# Nanobody swaps against an IS110-like transposase domain

The target was the transposase IS110-like N-terminal domain-containing protein from Actinomycetes.

Target sequence: MFYVGIDVHRKRSQVAVIDQDGQVLANRNVPNGVEPILKVIGGLPPGTPAASGAAYGTSWLVELLEDYGFAPHLVHPSRCKVIASARLKNDKAGAAILGQLLRADLLPEA

Starting nanobody, numbered sequentially along the chain: QVQLVESGGGLVRPGGSLRLSCAASGSIPRLILMGWYRQAPGKQRELVARITKRGITFYADSVKGRFTISRDNAKNAVYLQMNSLKPEDTAVYYCNAVQSSRTRVEYWGQGTQVTVSS

Structure prediction before any mutation:
């Protein structure tokens, strides 16, 4: 089973893929958009949960995830100190913490 | 219930082409994904290609540039054009469809054999 963390920024997204044991299999910085994100996650099984640090204007990502059979989970990073802290460290930490909290069933969802 | 029926498999020489077809029938729900998987003897089933209802595609690296997936939403059909076939493409090819629902229900065809050999 896999878990996806996606942290969307103004022009780019950070995408992390985590296995059931918490191993980070990929953590990539890609342009915003359907094709770049599917390049990282498009081979994952339908129903794969995907957490996003939601920001205003990310409805396109939710639509993509639903259309491609993922299970989207949204969280506002400002409501969780662990997520906010990781995002301030760097983009890779932000995407990874979303995926790890999702894997551990600890994601504070909106 | 959805039934998926594949056709178009067969024997072909290396470098040749085949076109696989799959049609959904029965009480067809909204299908968000359609695609093709393959399984060679003694190997795990692997994803070959997927296509969304809006036409967004994904291909396994091993087939990228050689295979093309397409979809006819009016017919609830998906196609796989396979060009430049290699012996390693030999497998049973399975049609797959995913229902638009909270549970993400998957449907599978019975498979069609593709054999690439001299």
């Amino acid at each position: 089973m896999f878990y996806v963390g996606i942290d969307v920024h103004r022009k780019r997204s950070q995408v992390a893929v985590i296995d059931q044991d918490g191993q980070v299999l990929a953590n990539r910085n890609v342009p915003n958009g359907v094709e770049p994100i599917l390049k990282v996650i498009g081979g994952l099984p339908p129903g794969t949960p995907a957490a996003s640090g939601a920001a205003y204007g990310t409805s396109w990502l939710v639509e993509l995830l639903e259309d491609y059979g993922f299970a989207p989970h949204l969280v506002h990073p400002s409501r969780c100190k662990v997520i906010a802290s990781a995002r301030l460290k760097n983009d890779k930490a932000g995407a990874a913490i979303l995926g790890q909290l999702l894997r551990a069933d600890l994601l504070p969802e909106a | 219930q959805v039934q998926l029926v594949e056709s178009g498999g067969g024997l072909v020489r290396p470098g040749g082409s085949l076109r696989l077809s799959c049609a959904a029938s029965g009480s067809i729900p909204r299908l968000i994904l359609m695609g093709w998987y393959r399984q060679a003897p003694g190997k795990q089933r692997e994803l070959v290609a997927r296509i969304t209802k809006r036409g967004i595609t994904f291909y396994a690296d091993s087939v990228k540039g050689r295979f093309t997936i397409s979809r006819d939403n009016a017919k609830n059909a998906v196609y796989l054009q396979m060009n430049s076939l290699k012996p390693e493409d030999t497998a049973v090819y399975y049609c797959n469809a995913v229902q638009s629902s909270r549970t993400r229900v998957e449907y599978w065809g019975q498979g069609t054999q593709v054999t690439v050999s001299s």

Every structure and binding outcome reported here came from computation, and none was measured.

## CDR1 and CDR2 along the target's helices

In round 1, p.Ile32Leu was predicted to be neither a gain nor a loss relative to the running best, the starting nanobody. Ile32, in the binder's CDR1, only grazed target Glu66, Asp67 and Gly69. Leucine, its isomer, rested more fully against Glu66 and Asp67, but the closer fit brought no evident benefit, and Ile32 was retained.

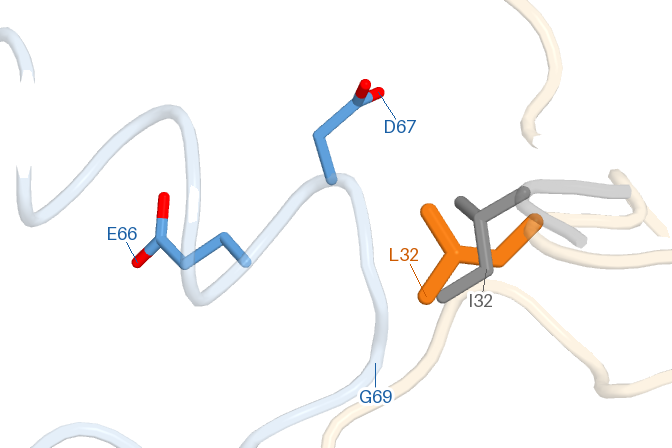
Close-up of p.Ile32Leu, with the old side chain in gray, the new one in orange, and target Glu66, Asp67 and Gly69 in blue. In every panel, a dashed line is a polar contact in that particular model; the text goes by what most predictions agree on, which may be fewer bonds.

In round 2, p.Arg50Phe appeared highly unfavorable to modelled binding. Arg50, in CDR2, had hydrogen-bonded to the backbone of target Gly42 and Leu44 while lying against Pro46 and Tyr68. The variant could not be placed reliably on the target. A phenyl ring has no hydrogen-bond donors, so it probably left that loop without an anchor.

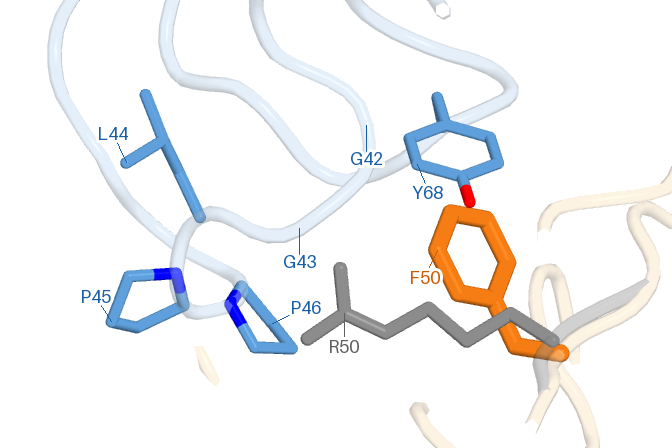
The p.Arg50Phe variant superimposed on the earlier pose, with target Gly42, Leu44, Pro46 and Tyr68.

Round 3 changed the binder by p.Arg54His, and a severe impairment of predicted binding followed. Arg54, in CDR2, had formed a salt bridge with Asp67 on a target helix. Histidine is shorter and mostly uncharged at neutral pH, so loss of that pairing may explain why no dependable binding mode emerged.

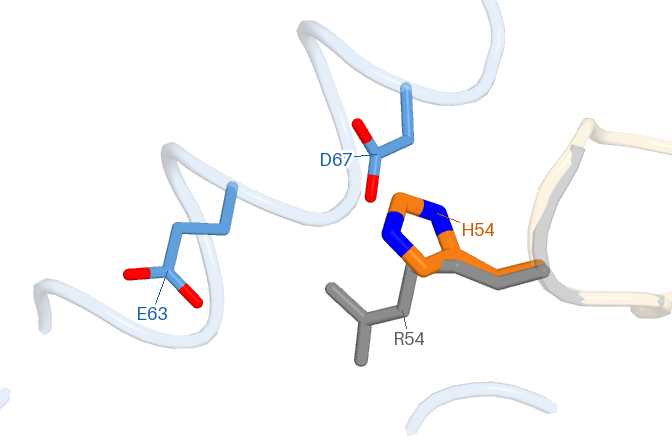
The p.Arg54His variant superimposed on the earlier pose, with target Glu63 and Asp67.

Bearing p.Leu33Asn in round 4, the binder was expected to bind much less strongly. Leu33, in CDR1, had sat against the ring of target Tyr68, whereas the variant's position was uncertain. Asparagine is similar in size but polar, which suggested that this contact depended on a nonpolar surface.

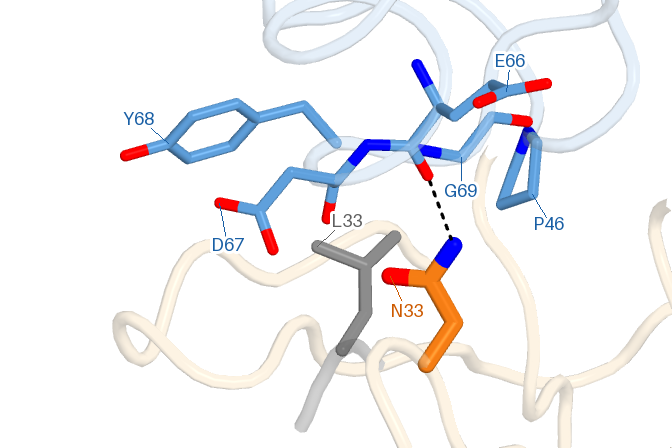
Close-up of p.Leu33Asn with target Pro46, Asp67, Tyr68 and Gly69.

For p.Phe58Met in round 5, the predicted outcome was a large loss of affinity. Phe58, in CDR2, had covered target Gly42, Gly43 and Tyr68. Glycines leave the backbone exposed for a flat ring to lie on, and flexible methionine may have been a poor substitute. The variant had no well-defined placement.

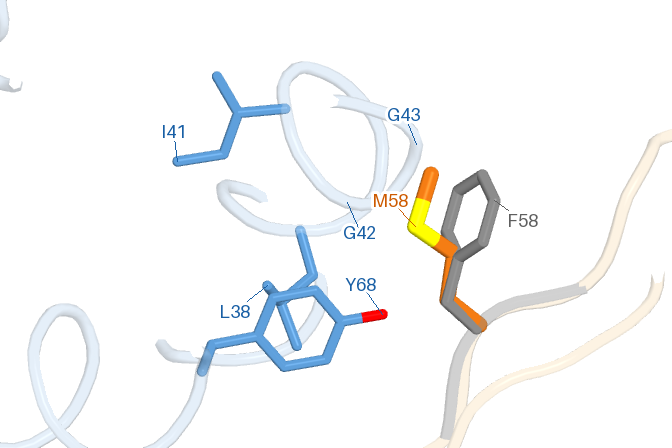
The p.Phe58Met variant superimposed on the earlier pose, with target Gly42, Gly43 and Tyr68.

## The target's Gly69 loop and the surroundings of Tyr68

Judged against the running best, p.Arg104Lys in round 6 conferred essentially no change in computed binding. Arg104, in CDR3, had lain against target Gly47 and Gly69 and hydrogen-bonded to the backbone of Gly69 and Phe70. Lysine kept the positive charge but only brushed Gly47, implying that those hydrogen bonds were dispensable here. The starting nanobody remained the running best.

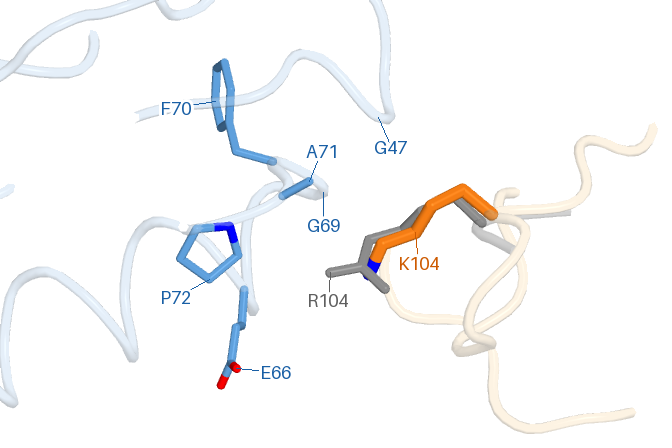
Close-up of p.Arg104Lys with target Gly47, Gly69 and Phe70.

In round 7, p.Pro29Glu + p.Thr52Ser was a predicted improvement over the running best, and both swaps were carried forward. Position 29, in CDR1, had no persistent target contact with either residue. In CDR2, serine lay against target Tyr68 as threonine had, with one methyl group fewer. The backbone of binder Ile56 gained a hydrogen bond to Tyr68, while binder Arg50 lost contact with target Pro46. This round alone could not apportion the gain between the swaps.

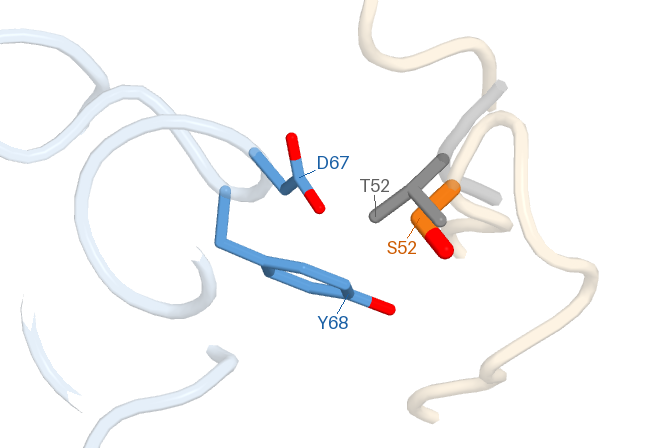
Close-up of p.Thr52Ser with target Asp67 and Tyr68.

Placed in the new running best in round 8, p.Leu33Arg seemed very unfavorable to predicted binding. It put a long, charged side chain where leucine had met target Tyr68, and no reliable complex resulted. Although target Asp67 was nearby, any attraction to it apparently could not make up for losing the compact nonpolar contact.

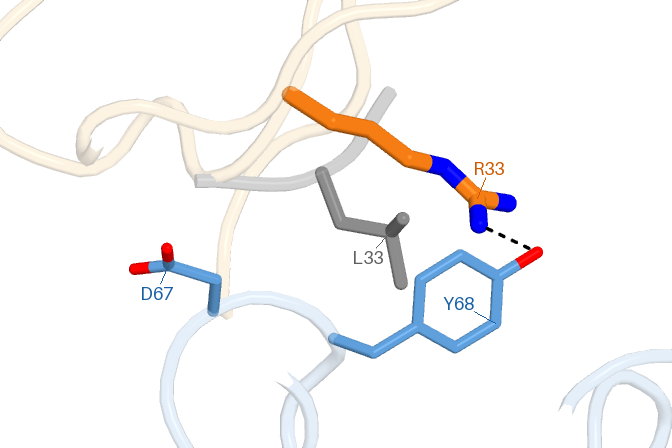
Close-up of p.Leu33Arg with target Asp67 and Tyr68.

Round 9 introduced p.Ile32Val, which sharply impaired modelled binding. The shorter valine settled against target Asp67, replacing isoleucine's light contacts with Glu66, Asp67 and Gly69. Elsewhere, binder framework residue Leu47 lost contact with target Gly43. The binder may have shifted slightly, but these small changes did not readily explain so large a loss.

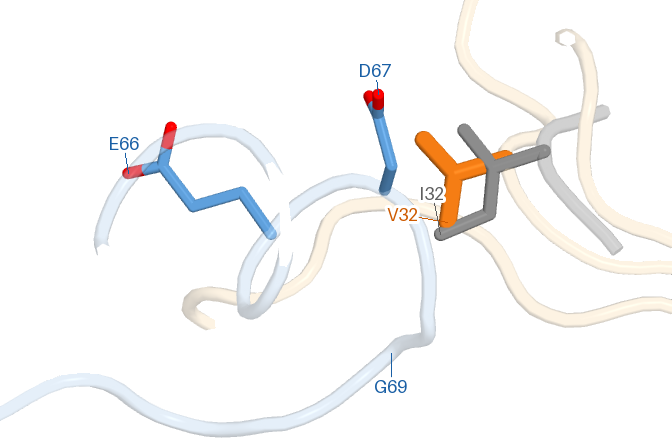
Close-up of p.Ile32Val with target Glu66, Asp67 and Gly69.

With p.Leu33Tyr + p.Ser101Arg in round 10, the binder was predicted to bind far less strongly. A bulky ring replaced the leucine against target Tyr68, and a positive charge replaced a CDR3 serine that had no lasting target contact. The variant's placement was unresolved. The loss resembled those from earlier swaps of Leu33, but could not be assigned to either change alone.

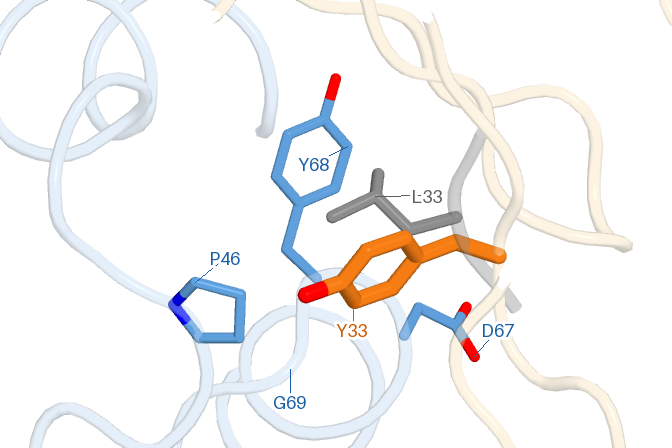
Close-up of p.Leu33Tyr with target Pro46, Asp67, Tyr68 and Gly69.

For the reversion p.Ser52Thr in round 11, the predicted outcome was a steep loss of affinity. Threonine contacted target Asp67 as well as Tyr68. The hydrogen bond from binder Ile56 to Tyr68 disappeared, and binder Arg104 traded its bonds to the target backbone at Gly69 and Phe70 for one at Pro46, which binder Arg50 also touched again. Because Glu29 was still present, this round isolated the value of Ser52. The extra methyl group probably kept CDR2 from seating as well around Tyr68.

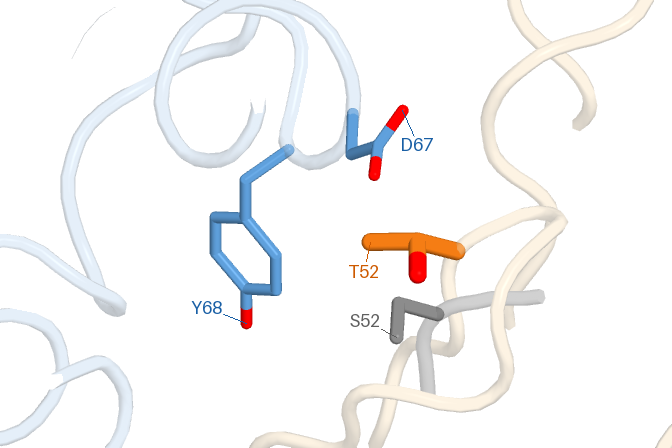
Close-up of p.Ser52Thr with target Asp67 and Tyr68.

Relative to the running best, p.Leu33Phe in round 12 greatly diminished computed binding. Phenylalanine preserved the nonpolar character of the leucine against target Tyr68, yet gave no trustworthy binding mode. With polar, charged and aromatic replacements all faring poorly, the site appeared to need leucine's size and shape as well as its hydrophobicity.

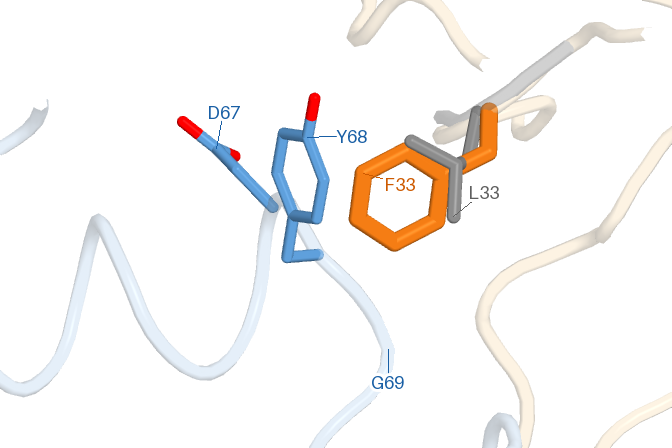
The p.Leu33Phe variant superimposed on the earlier pose, with target Asp67, Tyr68 and Gly69.

## CDR3 and the flanks of the Tyr68 patch

In round 13, p.Ser101Gly improved on the running best in predicted binding and was carried forward alongside Glu29 and Ser52. Neither serine nor glycine at this CDR3 position touched the target consistently, so the contacts did not explain the gain. Glycine permits backbone angles that other residues disfavor and may have eased the loop's conformation.

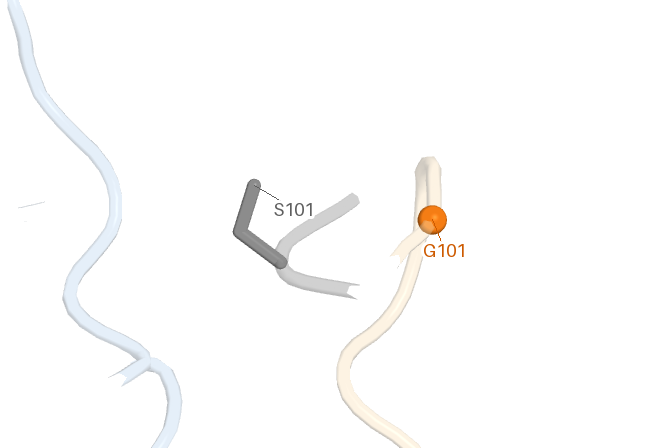
Close-up of p.Ser101Gly with the two designs superimposed and no target residue near enough to be drawn.

In round 14, p.Ile51Val + p.Arg104Lys seemed inconsequential for modelled binding, and neither swap was kept. Valine at CDR2 position 51 skimmed target Tyr68, just as isoleucine had. Lysine maintained arginine's contacts with target Pro46, Gly47 and Gly69 but lost the hydrogen bonds to the Gly69 and Phe70 backbone. As in round 6, the binder apparently tolerated their absence.

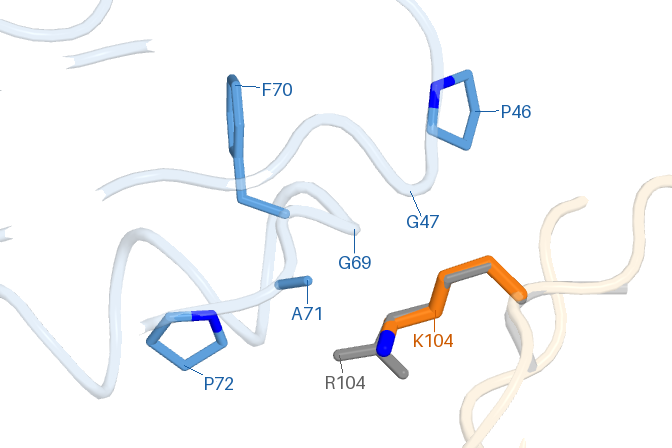
Close-up of p.Arg104Lys with target Pro46, Gly47, Gly69 and Phe70.

Round 15 changed the binder by p.Ile32Tyr, and predicted binding was heavily impaired. Tyrosine leaned on target Gly69 and gave up isoleucine's slight contacts with Glu66 and Asp67. Binder Ser52 gained a hydrogen bond to Asp67 and binder Arg50 regained target Pro46, so the added contacts did not account for the outcome. Since leucine was tolerated while valine and tyrosine were not, position 32 may have needed a side chain close to isoleucine in size.

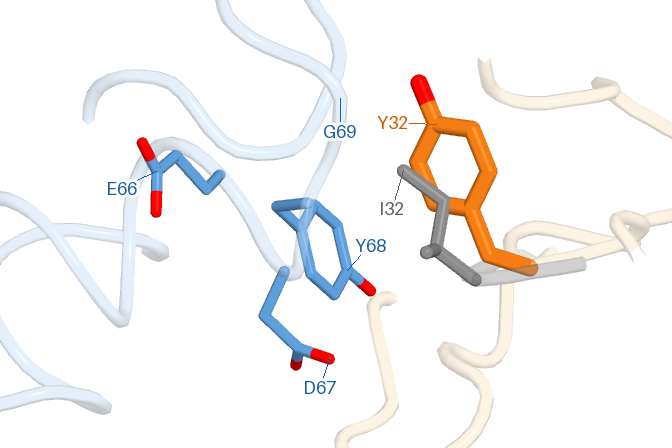
Close-up of p.Ile32Tyr with target Glu66, Asp67, Tyr68 and Gly69.

Carrying p.Arg50His in round 16, the binder was expected to bind far more weakly. Arginine had reached the backbone of target Gly42 and Leu44 while resting on Tyr68, and the variant could not be positioned with any certainty. Unlike phenylalanine, histidine can donate a hydrogen bond, so the failure of both suggested that arginine's reach, and perhaps its charge, also mattered.

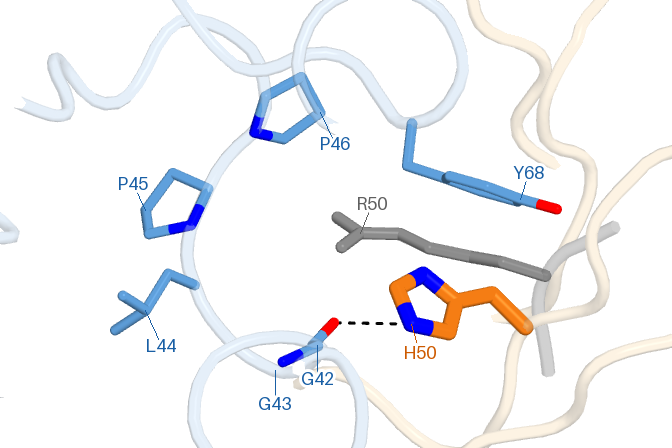
Close-up of p.Arg50His with target Gly42, Leu44 and Tyr68.

For p.Ile56Asp in round 17, the predicted outcome was a gain of affinity, and the swap was kept. Ile56, in CDR2, had lain against target Val34 and Tyr68. Aspartate preserved the Val34 contact and the hydrogen bond from its own backbone to Tyr68, but lost the packing against that tyrosine and brought a negative charge near target Asp67. Those changes would ordinarily be unfavorable, so the contacts left the gain unexplained.

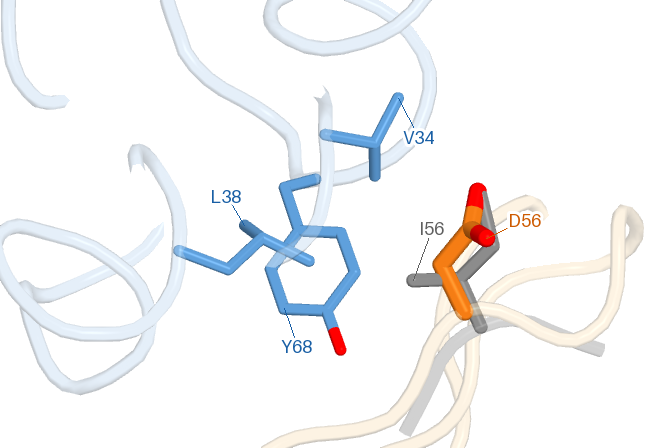
Close-up of p.Ile56Asp with target Val34, Leu38 and Tyr68.

## The assembled interface

The best design overall carried p.Pro29Glu + p.Thr52Ser + p.Ile56Asp + p.Ser101Gly. It was predicted to bind far better than the starting nanobody, and its interface was modelled with confidence.

Final sequence: QVQLVESGGGLVRPGGSLRLSCAASGSIERLILMGWYRQAPGKQRELVARISKRGDTFYADSVKGRFTISRDNAKNAVYLQMNSLKPEDTAVYYCNAVQSGRTRVEYWGQGTQVTVSS

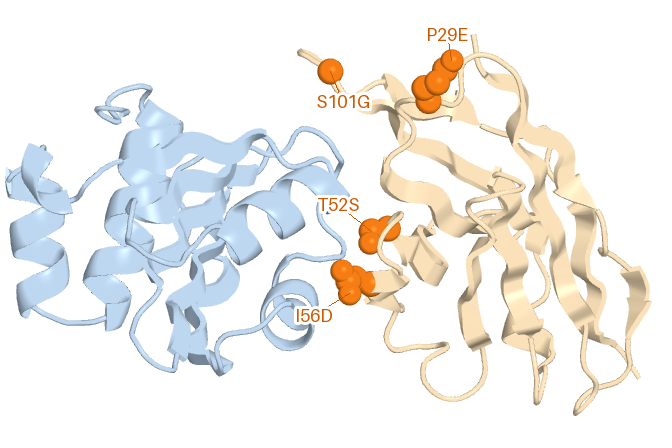
The whole final complex, with the target in pale blue, the binder in pale orange, and side chains that differ from the start as orange spheres.

The predictions favored a binder built around target Tyr68, with a compact nonpolar leucine at binder position 33, a small serine at 52, and a flat phenylalanine at 58 that also covered target Gly42 and Gly43. On either side, they favored a long, positive arginine: Arg50 to hydrogen-bond to the target backbone at Gly42 and Leu44, and Arg54 to pair with target Asp67.

The periphery allowed more choice. Binder position 104 accepted arginine or lysine, and position 32 accepted isoleucine or leucine. Aspartate at 56 and glycine at 101 were favored for reasons the contacts did not reveal, while Glu29 showed no benefit of its own. Binder Leu47, Val98 and Glu106 also touched the target's Gly42–Gly47 loop but were never varied.

The predictions argued against polar, charged or aromatic replacements for Leu33, shorter ring side chains in place of Arg50 or Arg54, methionine at 58, threonine at 52, and valine or tyrosine at 32. Extra contacts alone were a poor guide, and the swaps that were kept left the Leu33, Arg50, Arg54 and Phe58 core in place.